The surface this nanobody covered on BH2274, a protein from Bacillaceae, was mainly a loop running into a strand, with a neighbouring loop and strand alongside. It mixed exposed hydrophobic side chains with acidic and polar ones. Every structure and binding effect described here was predicted by computer, and none was measured.

Target sequence: MKIIVTESAKSQLDKLELGDRAIRIVARDTYECSTMIEFYLAYDHVNQDDHVQSFHGMTWIYDEKAAEEIGEEVKVDFVPSQGFKLINRNQTLAYGQLIRTL

Starting nanobody: EVQLQASGGGLVQAGGSLRLSCAASGSNFRVLIMAWYRQSPGKERELVAKSFNGVLTYADSVKGRFTISNDAAKNTVDLQMNSLKPEDTAVYYCNAYVIKSGQPTARVKSVWGQGTQVTVSS

In silico complex, binder last:
Amino acid sequence: MKIIVTESAKSQLDKLELGDRAIRIVARDTYECSTMIEFYLAYDHVNQDDHVQSFHGMTWIYDEKAAEEIGEEVKVDFVPSQGFKLINRNQTLAYGQLIRTL
Amino acid sequence: EVQLQASGGGLVQAGGSLRLSCAASGSNFRVLIMAWYRQSPGKERELVAKSFNGVLTYADSVKGRFTISNDAAKNTVDLQMNSLKPEDTAVYYCNAYVIKSGQPTARVKSVWGQGTQVTVSS
Repeated sequence: MKIIVTESAKSQLDKLELGDRAIRIVARDTYECSTMIEFYLAYDHVNQDDHVQSFHGMTWIYDEKAAEEIGEEVKVDFVPSQGFKLINRNQTLAYGQLIRTL
Repeated sequence: EVQLQASGGGLVQAGGSLRLSCAASGSNFRVLIMAWYRQSPGKERELVAKSFNGVLTYADSVKGRFTISNDAAKNTVDLQMNSLKPEDTAVYYCNAYVIKSGQPTARVKSVWGQGTQVTVSS
């Protein structure tokens, strides 16, 4: 999966103190229906079998579920009035995001 | 394909020092994280120290006494253990998270070394 980070998102991400954590792109099933997928960003530790990419001085991780649900490309953007956004080639996957603690 | 070789354990009196060393070997890999864990009888394995992107993390019980250092060019990590106490007695394990070099996206693999016994006598 190709990760694209906009200049707006990079500026916000550069303010974070990650410590010993990476940024995870998450896709998970909701409790009620397996056809509904929740997408978000989280601080997390690198795990076995994660896909990993390092760029912009940060480590980005995602599992196979996220790669399958998102597809070939994900764009990470930041809108000051809305927070972080996740966008694939087809649609906006999530908006109004803060980076969650898992 | 990647192997970890740990060394440096032994018997030491309380207040003494030991230096553990761990080397990662193999072909076409990059080390993302190197860490030391320990396990006492009847307890779960616990993190002692970790190095990730130049960030060093220590268990509270060893802060100020233990120092982790790594050489990314040699794929080695050392643990300098000073002011050793009887409660530091454990089997110490080296752990690395590695990825295959030359791939645009690669899966992380966790690799463990053989344990090395550290015994601190009073």

Residues are numbered sequentially along each chain, without an antibody numbering scheme. At the start, CDR3 lay along the target's Val46 to Gln53, CDR2 covered its Gly19 to Arg21 and Thr59, and CDR1 rested on its Val46. All mutations were in the nanobody, and each mutant was compared with the parent, meaning the best design up to that point.

## Mutant 1: Tyr97→Ile

Tyr97, in CDR3, packed against the target's Val46 and Asn47. Following Tyr97→Ile, the nanobody was predicted to bind more weakly. Isoleucine only grazed Val46, and the binder's Val108 gained contact with the target's Gln48 but lost a backbone hydrogen bond to Asp49. A side chain that branches so near the backbone probably reached Val46 poorly.

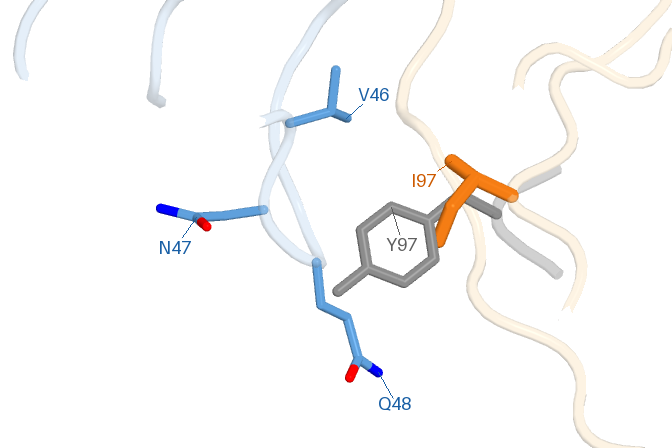
Tyr97→Ile beside the target's Val46, Asn47 and Gln48, with the old side chain gray, the new one orange and target residues blue. Dashes in these pictures mark polar contacts in a single prediction; a bond that most other predictions lack is treated as absent in the text.

## Mutant 2: Phe52→Leu

Phe52, in CDR2, lay against the target's Asp20, Arg21, Val46 and Thr59. With Phe52→Leu, predicted binding weakened sharply. No reliable pose emerged, so there were no new contacts to inspect. The broad ring had bridged separate stretches of the target, which the smaller leucine presumably could not span.

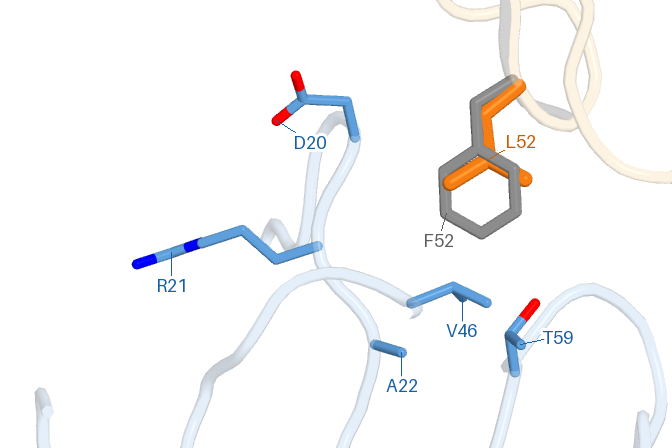
Phe52→Leu with the target's Asp20, Arg21, Val46 and Thr59.

## Mutant 3: Ala106→Leu, Arg107→Leu, Ser110→Phe

In CDR3, Ala106 made a backbone hydrogen bond with the target's Val52, Arg107 lay against Asp49 and His51, and Ser110 touched Gln48. As for these three mutations together, computed binding suffered badly, and the complex could not be modelled with confidence. Extra bulk at 106 and 110 may have crowded the backbone pairing, but no single change could be blamed.

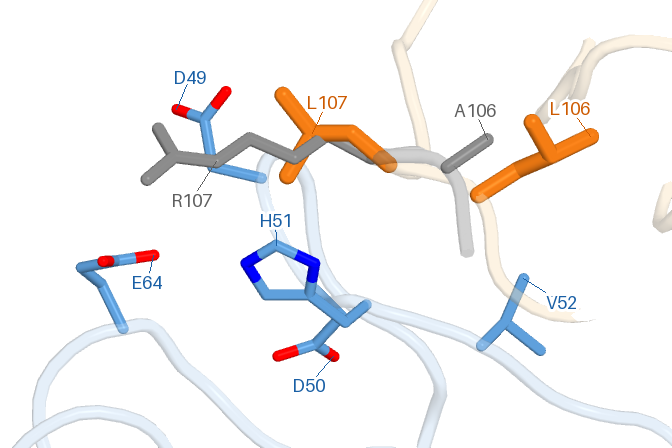
Arg107→Leu and Ala106→Leu along the target's Asp49 to Val52.

## Mutant 4: Val108→Trp

Val108 packed on the target's Val46, Asp50 and Val52 while hydrogen bonding, backbone to backbone, with Asp49 and Asp50. Relative to the parent, Val108→Trp was expected to bind far worse. Its placement was uncertain. Tryptophan was probably too large for a spot where the two backbones ran so close.

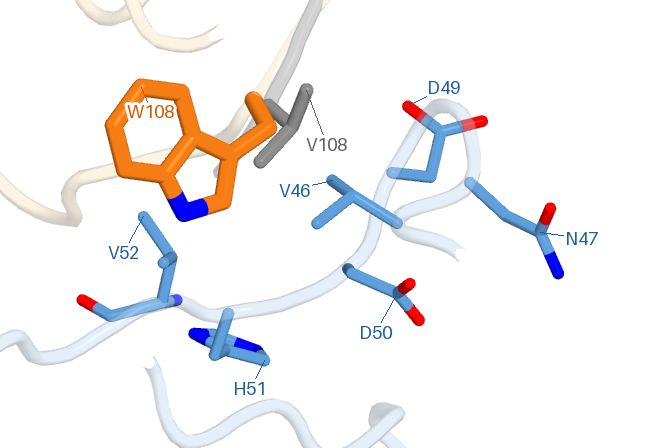
Val108→Trp, superimposed on the parent's pose, among the target's Val46, Asp49, Asp50 and Val52.

## Mutant 5: Phe52→Leu, Tyr97→Phe, Arg107→Lys

Phe52 covered the target's Asp20, Arg21, Val46 and Thr59, Tyr97 met Val46 and Asn47, and Arg107 met Asp49 and His51. Relative to the parent, this trio made the modelled interaction weaker. Leu52 kept only Asp20, and Phe97 only Asn47. Lys107 retained both partners and added a salt bridge to the target's Glu64, while the binder's Lys50 gained a hydrogen bond to His45. Those polar gains may explain why the drop was milder than with Phe52→Leu alone.

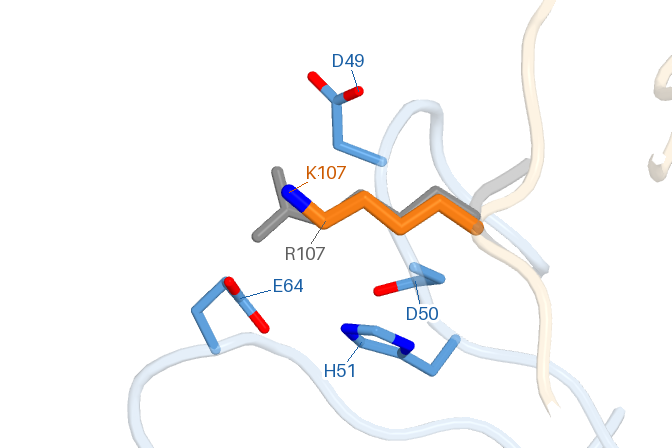
Arg107→Lys near the target's Asp49, His51 and Glu64.

## Mutant 6: Phe52→Leu, Asn53→Met, Ala106→Val

Beside Phe52 and its broad contact patch, the binder's Asn53 hydrogen bonded to the target's Thr59, while Ala106 paired with the backbone of Val52. Following these mutations, the nanobody was predicted to bind much more weakly, with no dependable pose. Phe52→Leu had done as much alone, so little could be learned about the other two.

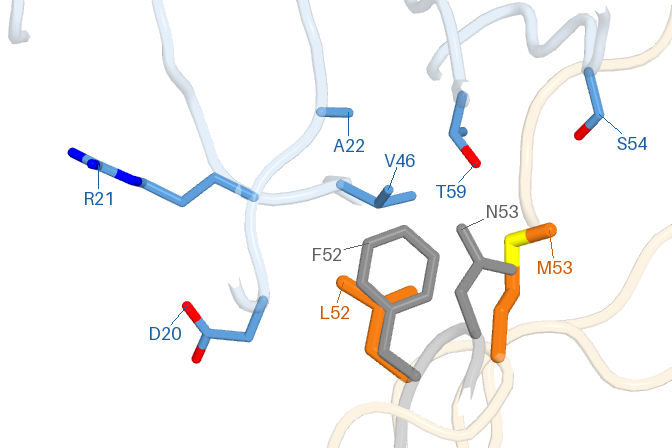
Phe52→Leu and Asn53→Met, overlaid on the parent's pose, near the target's Asp20, Arg21, Val46 and Thr59.

## Mutant 7: Ile33→Pro, Thr57→Gln, Ser110→Phe

Ile33, in CDR1, packed on the target's Val46, Thr57 in CDR2 hydrogen bonded to Asp20, and Ser110 touched Gln48. With all three replaced, computed binding fell steeply, and no convincing complex formed. Proline may have distorted CDR1, though Ser110→Phe, shared with mutant 3, was also a suspect.

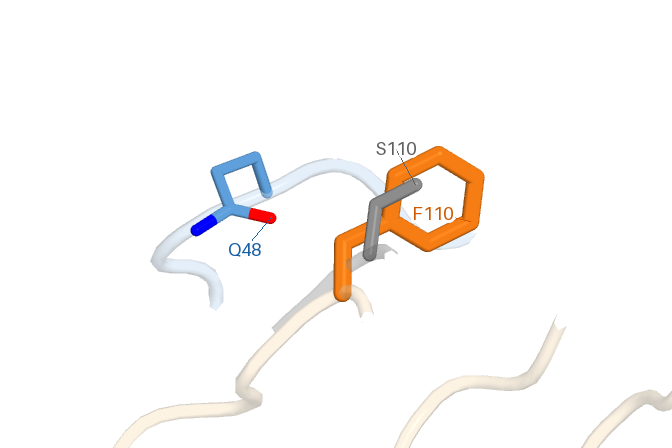
Ser110→Phe next to the target's Gln48.

## Mutant 8: Tyr97→Leu

The parent still had Tyr97 against the target's Val46 and Asn47. In the case of Tyr97→Leu, predicted binding improved, and this became the new parent. Leucine packed on Val46, and the binder's Val108 picked up the target's Asn47 and Gln48, although Arg107 lost contact with His51. Leucine branches one carbon farther out than isoleucine, which probably let it reach Val46 while leaving Val108 more room than the ring had.

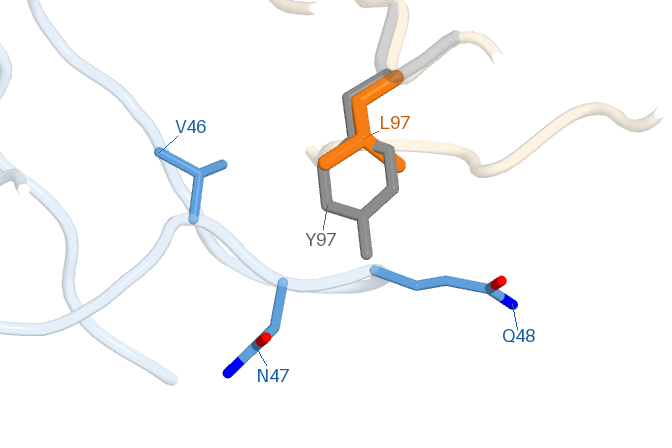
Tyr97→Leu beside the target's Val46, Asn47 and Gln48.

## Mutant 9: Asn53→Lys

The binder's Asn53 hydrogen bonded to the target's Thr59. Relative to the parent, Asn53→Lys was expected to bind about the same, and it was not kept. Lysine preserved that bond and added one to the backbone of the target's Gly57, while the binder's Leu32 lost contact with Val52. Gain and loss may have cancelled.

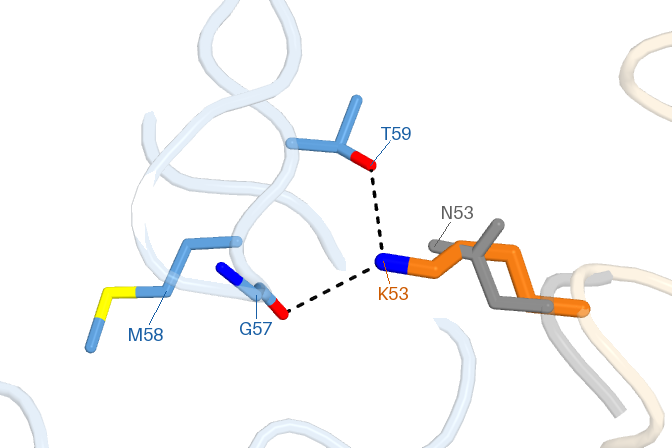
Asn53→Lys by the target's Gly57, Met58 and Thr59.

## Mutant 10: Val55→Ala, Ile99→Val, Ala106→Ser

Val55, in CDR2, rested on the target's Gly19 and Asp20. Ile99, in CDR3, packed on Val52, whose backbone paired with the binder's Ala106. Against the parent, these mutations made the predicted interaction far weaker and left the pose unresolved. Trimming two hydrophobic side chains may have loosened both loops, but the serine could also have contributed.

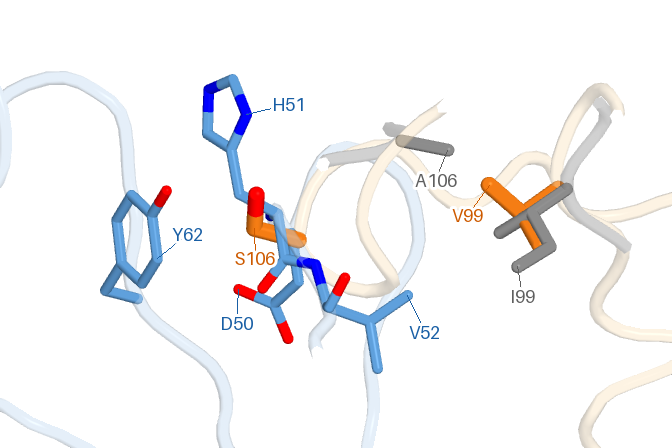
Ala106→Ser and Ile99→Val, placed on the parent's pose, near the target's Asp50, His51, Val52 and Tyr62.

## Mutant 11: Lys100→Arg, Pro104→Val, Arg107→Leu

Within CDR3, Lys100 had no steady target contact and Pro104 only brushed the target's Val52 and Gln53. Arg107 by now packed on Asp49 and formed a salt bridge with Glu64. Following these mutations, the nanobody was predicted to bind more strongly, and all three were carried forward.

Arg100 and Val104 touched no more than their predecessors. Leu107 gave up the salt bridge but packed on both Asp49 and His51, and the binder's Ser110 gained a hydrogen bond from its backbone to Gln48. Leucine against the histidine ring was a plausible cause, though removing the proline might also have let the loop settle.

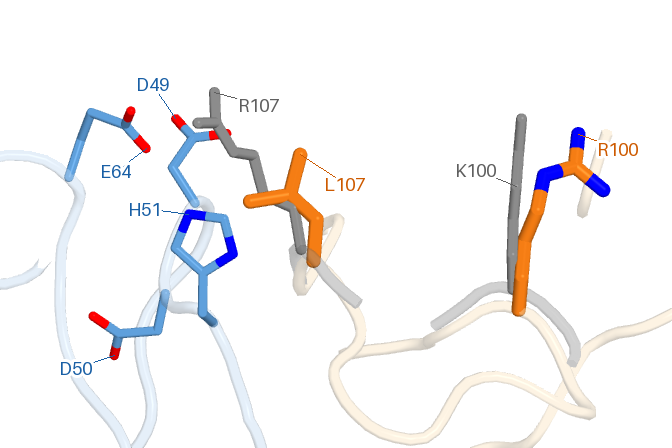
Arg107→Leu and Lys100→Arg, with the target's Asp49, His51 and Glu64.

## Mutant 12: Val55→Tyr, Leu97→Asp, Val108→His

Val55 sat on the target's Gly19 and Asp20, Leu97 on Val46, and Val108 against Val46 to Gln48, Asp50 and Val52. With this set, modelled binding weakened greatly, and no trustworthy pose was found. A charge and a polar ring likely suited the hydrophobic Val46 poorly, although the three effects could not be separated.

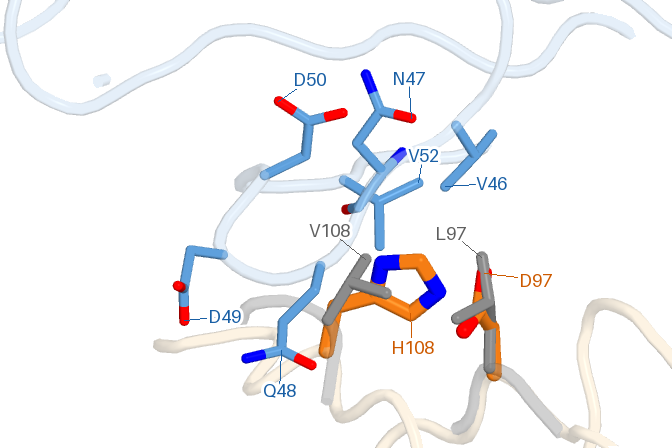
Val108→His and Leu97→Asp, superimposed on the parent's pose, around the target's Val46, Asp50 and Val52.

## Mutant 13: Leu32→Val, Thr105→Pro, Leu107→Arg

Leu32, in CDR1, packed on the target's Val52. Thr105 touched His51, Gln53 and Tyr62 and hydrogen bonded to Gln53, while Leu107 covered Asp49 and His51. For this combination, predicted binding suffered heavily. Val32 made no steady contact and Pro105 kept only His51. Arg107 held both partners and formed a salt bridge with Asp49, but the binder's Lys109 lost its own bridge to that residue, and Ser110 its bond to Gln48. The new ion pair apparently just replaced an existing one while contacts elsewhere were shed.

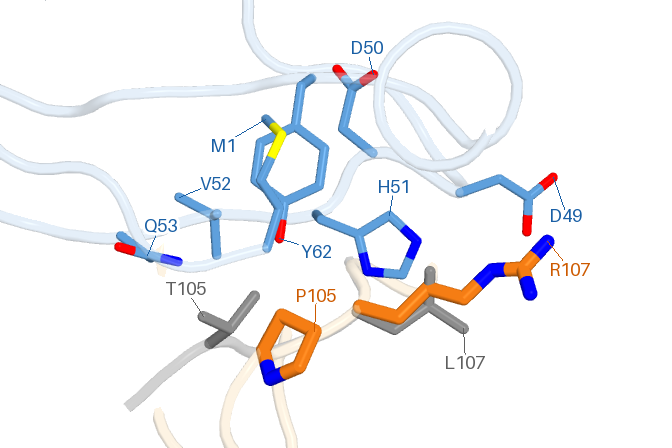
Thr105→Pro and Leu107→Arg along the target's Asp49, His51, Gln53 and Tyr62.

## Mutant 14: Thr105→Asn, Ala106→Ser, Lys109→Asn

Thr105 held the target's His51, Gln53 and Tyr62, Ala106 paired with Val52, and Lys109 formed the salt bridge to Asp49. Relative to the parent, this mutant was expected to bind much worse. Asn105 found hydrogen bonds to the target's Met1 and His51 but lost Tyr62 and the bond to Gln53. Ser106 kept the backbone pairing, Asn109 made no lasting contact, and Ser110 lost its bond to Gln48. Removing a positive charge beside an acidic stretch was probably part of the cost.

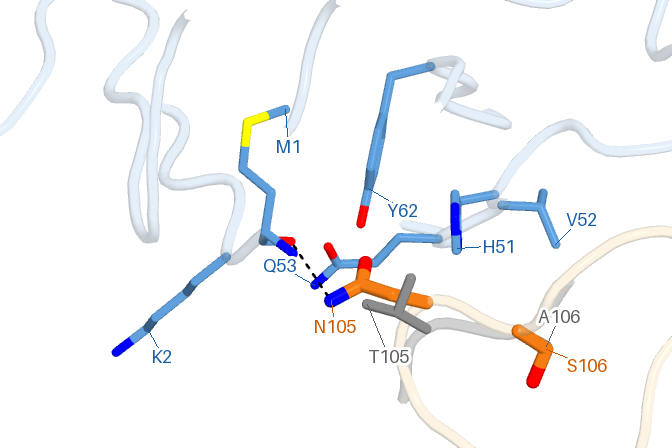
Thr105→Asn and Ala106→Ser near the target's Met1, His51, Val52, Gln53 and Tyr62.

## Mutant 15: Ser110→Ile

Ser110 packed on the target's Gln48 and hydrogen bonded to it through its own backbone. Compared with the parent, Ser110→Ile made the computed interaction far weaker. Isoleucine still touched Gln48, but the hydrogen bond was gone. Bulk here probably held the backbone away, which would also fit both mutants carrying Phe110.

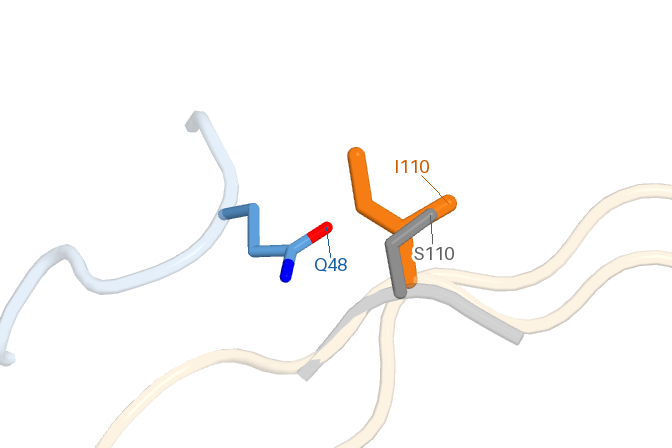
Ser110→Ile against the target's Gln48.

## Mutant 16: Leu107→Tyr

Leu107 lay across the target's Asp49 and His51. Following Leu107→Tyr, the nanobody was predicted to bind more weakly. Tyrosine packed on Asp49 and hydrogen bonded to it, but missed His51. The binder's Thr105 also lost His51, Lys109 lost its salt bridge, and Ser110 its hydrogen bond. The ring seemed to gain one bond by displacing its neighbours.

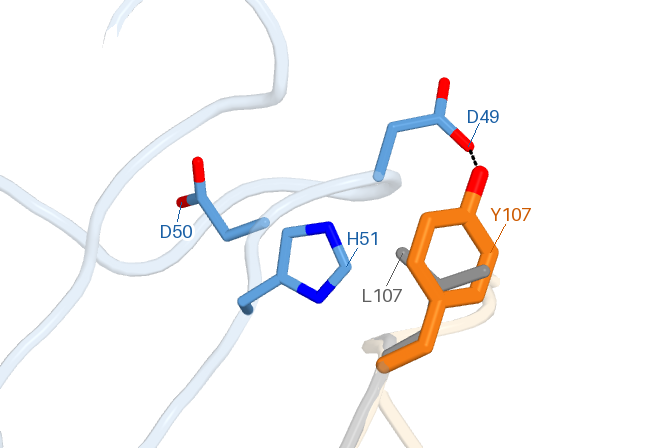
Leu107→Tyr by the target's Asp49, Asp50 and His51.

## Mutant 17: Leu97→Thr

Leu97 packed on the target's Val46. With Leu97→Thr, predicted binding dropped sharply. Threonine hardly reached Val46, and losses spread along CDR3: Thr105 stopped packing on the target's Gln53, Val108 left Asn47, and Ser110 lost its bond to Gln48. As with isoleucine, early branching probably limited reach, this time in a smaller, more polar residue.

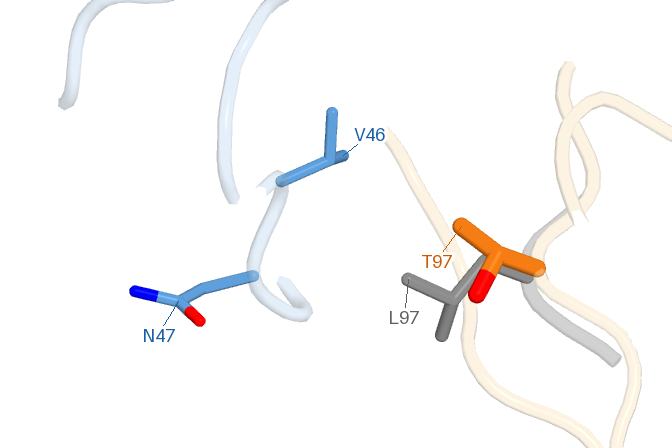
Leu97→Thr beside the target's Val46 and Asn47.

## Mutant 18: Ala106→Thr

Ala106 made its backbone hydrogen bond with the target's Val52. As for Ala106→Thr, modelled binding suffered. The bond survived and nothing else shifted, so the contacts did not explain the loss. Every other replacement here had also fared poorly, though always alongside further mutations.

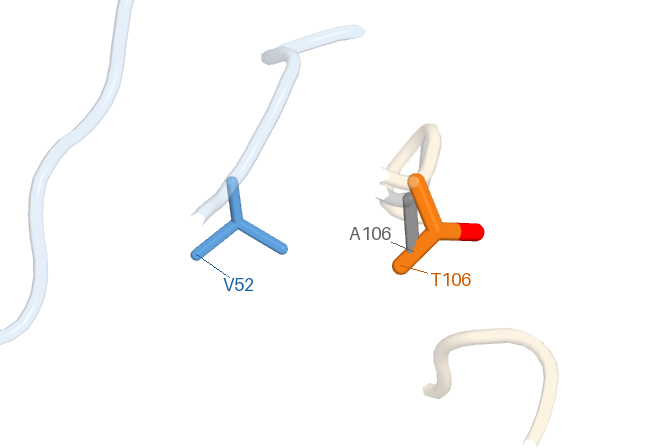
Ala106→Thr opposite the target's Val52.

## Mutant 19: Thr57→Val

Thr57 hydrogen bonded to the target's Asp20. Relative to the parent, Thr57→Val was expected to bind about equally well, and it was not adopted. The similarly shaped valine packed on Asp20 instead. The hydroxyl seemed dispensable, perhaps because the binder's Lys50 already paired with that aspartate.

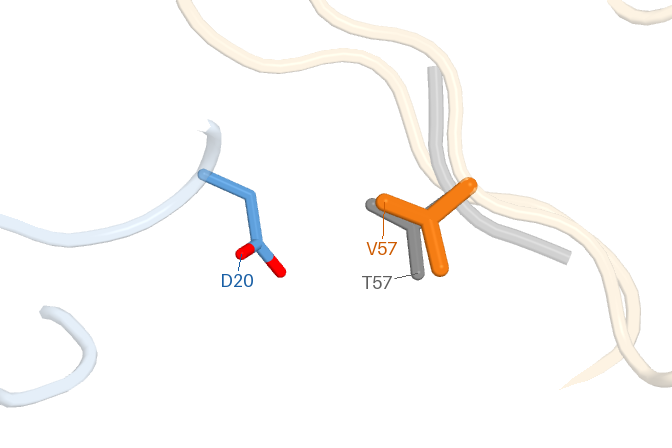
Thr57→Val next to the target's Asp20.

## What the predictions favored

The best design was mutant 11, carrying Tyr97→Leu, Lys100→Arg, Pro104→Val and Arg107→Leu. It was predicted to bind far better than the starting nanobody, with moderate confidence in the modelled interface.

Best design: EVQLQASGGGLVQAGGSLRLSCAASGSNFRVLIMAWYRQSPGKERELVAKSFNGVLTYADSVKGRFTISNDAAKNTVDLQMNSLKPEDTAVYYCNALVIRSGQVTALVKSVWGQGTQVTVSS

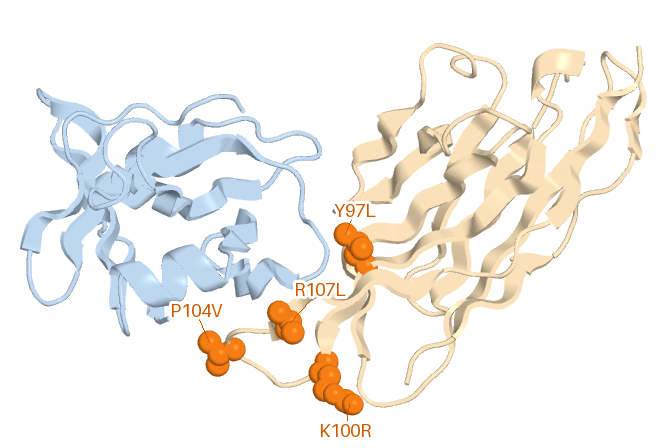
The whole final complex, with the target pale blue, the binder pale orange and side chains that differ from the start as orange spheres.

The predictions favored a CDR3 paired backbone to backbone with the target's Asp49, Asp50 and Val52, with well-sized hydrophobic side chains around its Val46. On the binder, that meant leucine at 97, valine at 108, and small residues at 106 and 110. Thr105, Leu107 and Lys109 complemented the target's Gln53, His51 and Asp49, though their individual shares were less certain. In CDR2, the aromatic Phe52 carried the second patch, beside Lys50's salt bridge to the target's Asp20, while positions 53 and 57 each tolerated a substitution.

The changes to avoid were shrinking Phe52, putting isoleucine or threonine at 97, and adding bulk at 106, 108 or 110. New hydrogen bonds or salt bridges brought no predicted benefit when they came at the expense of existing contacts.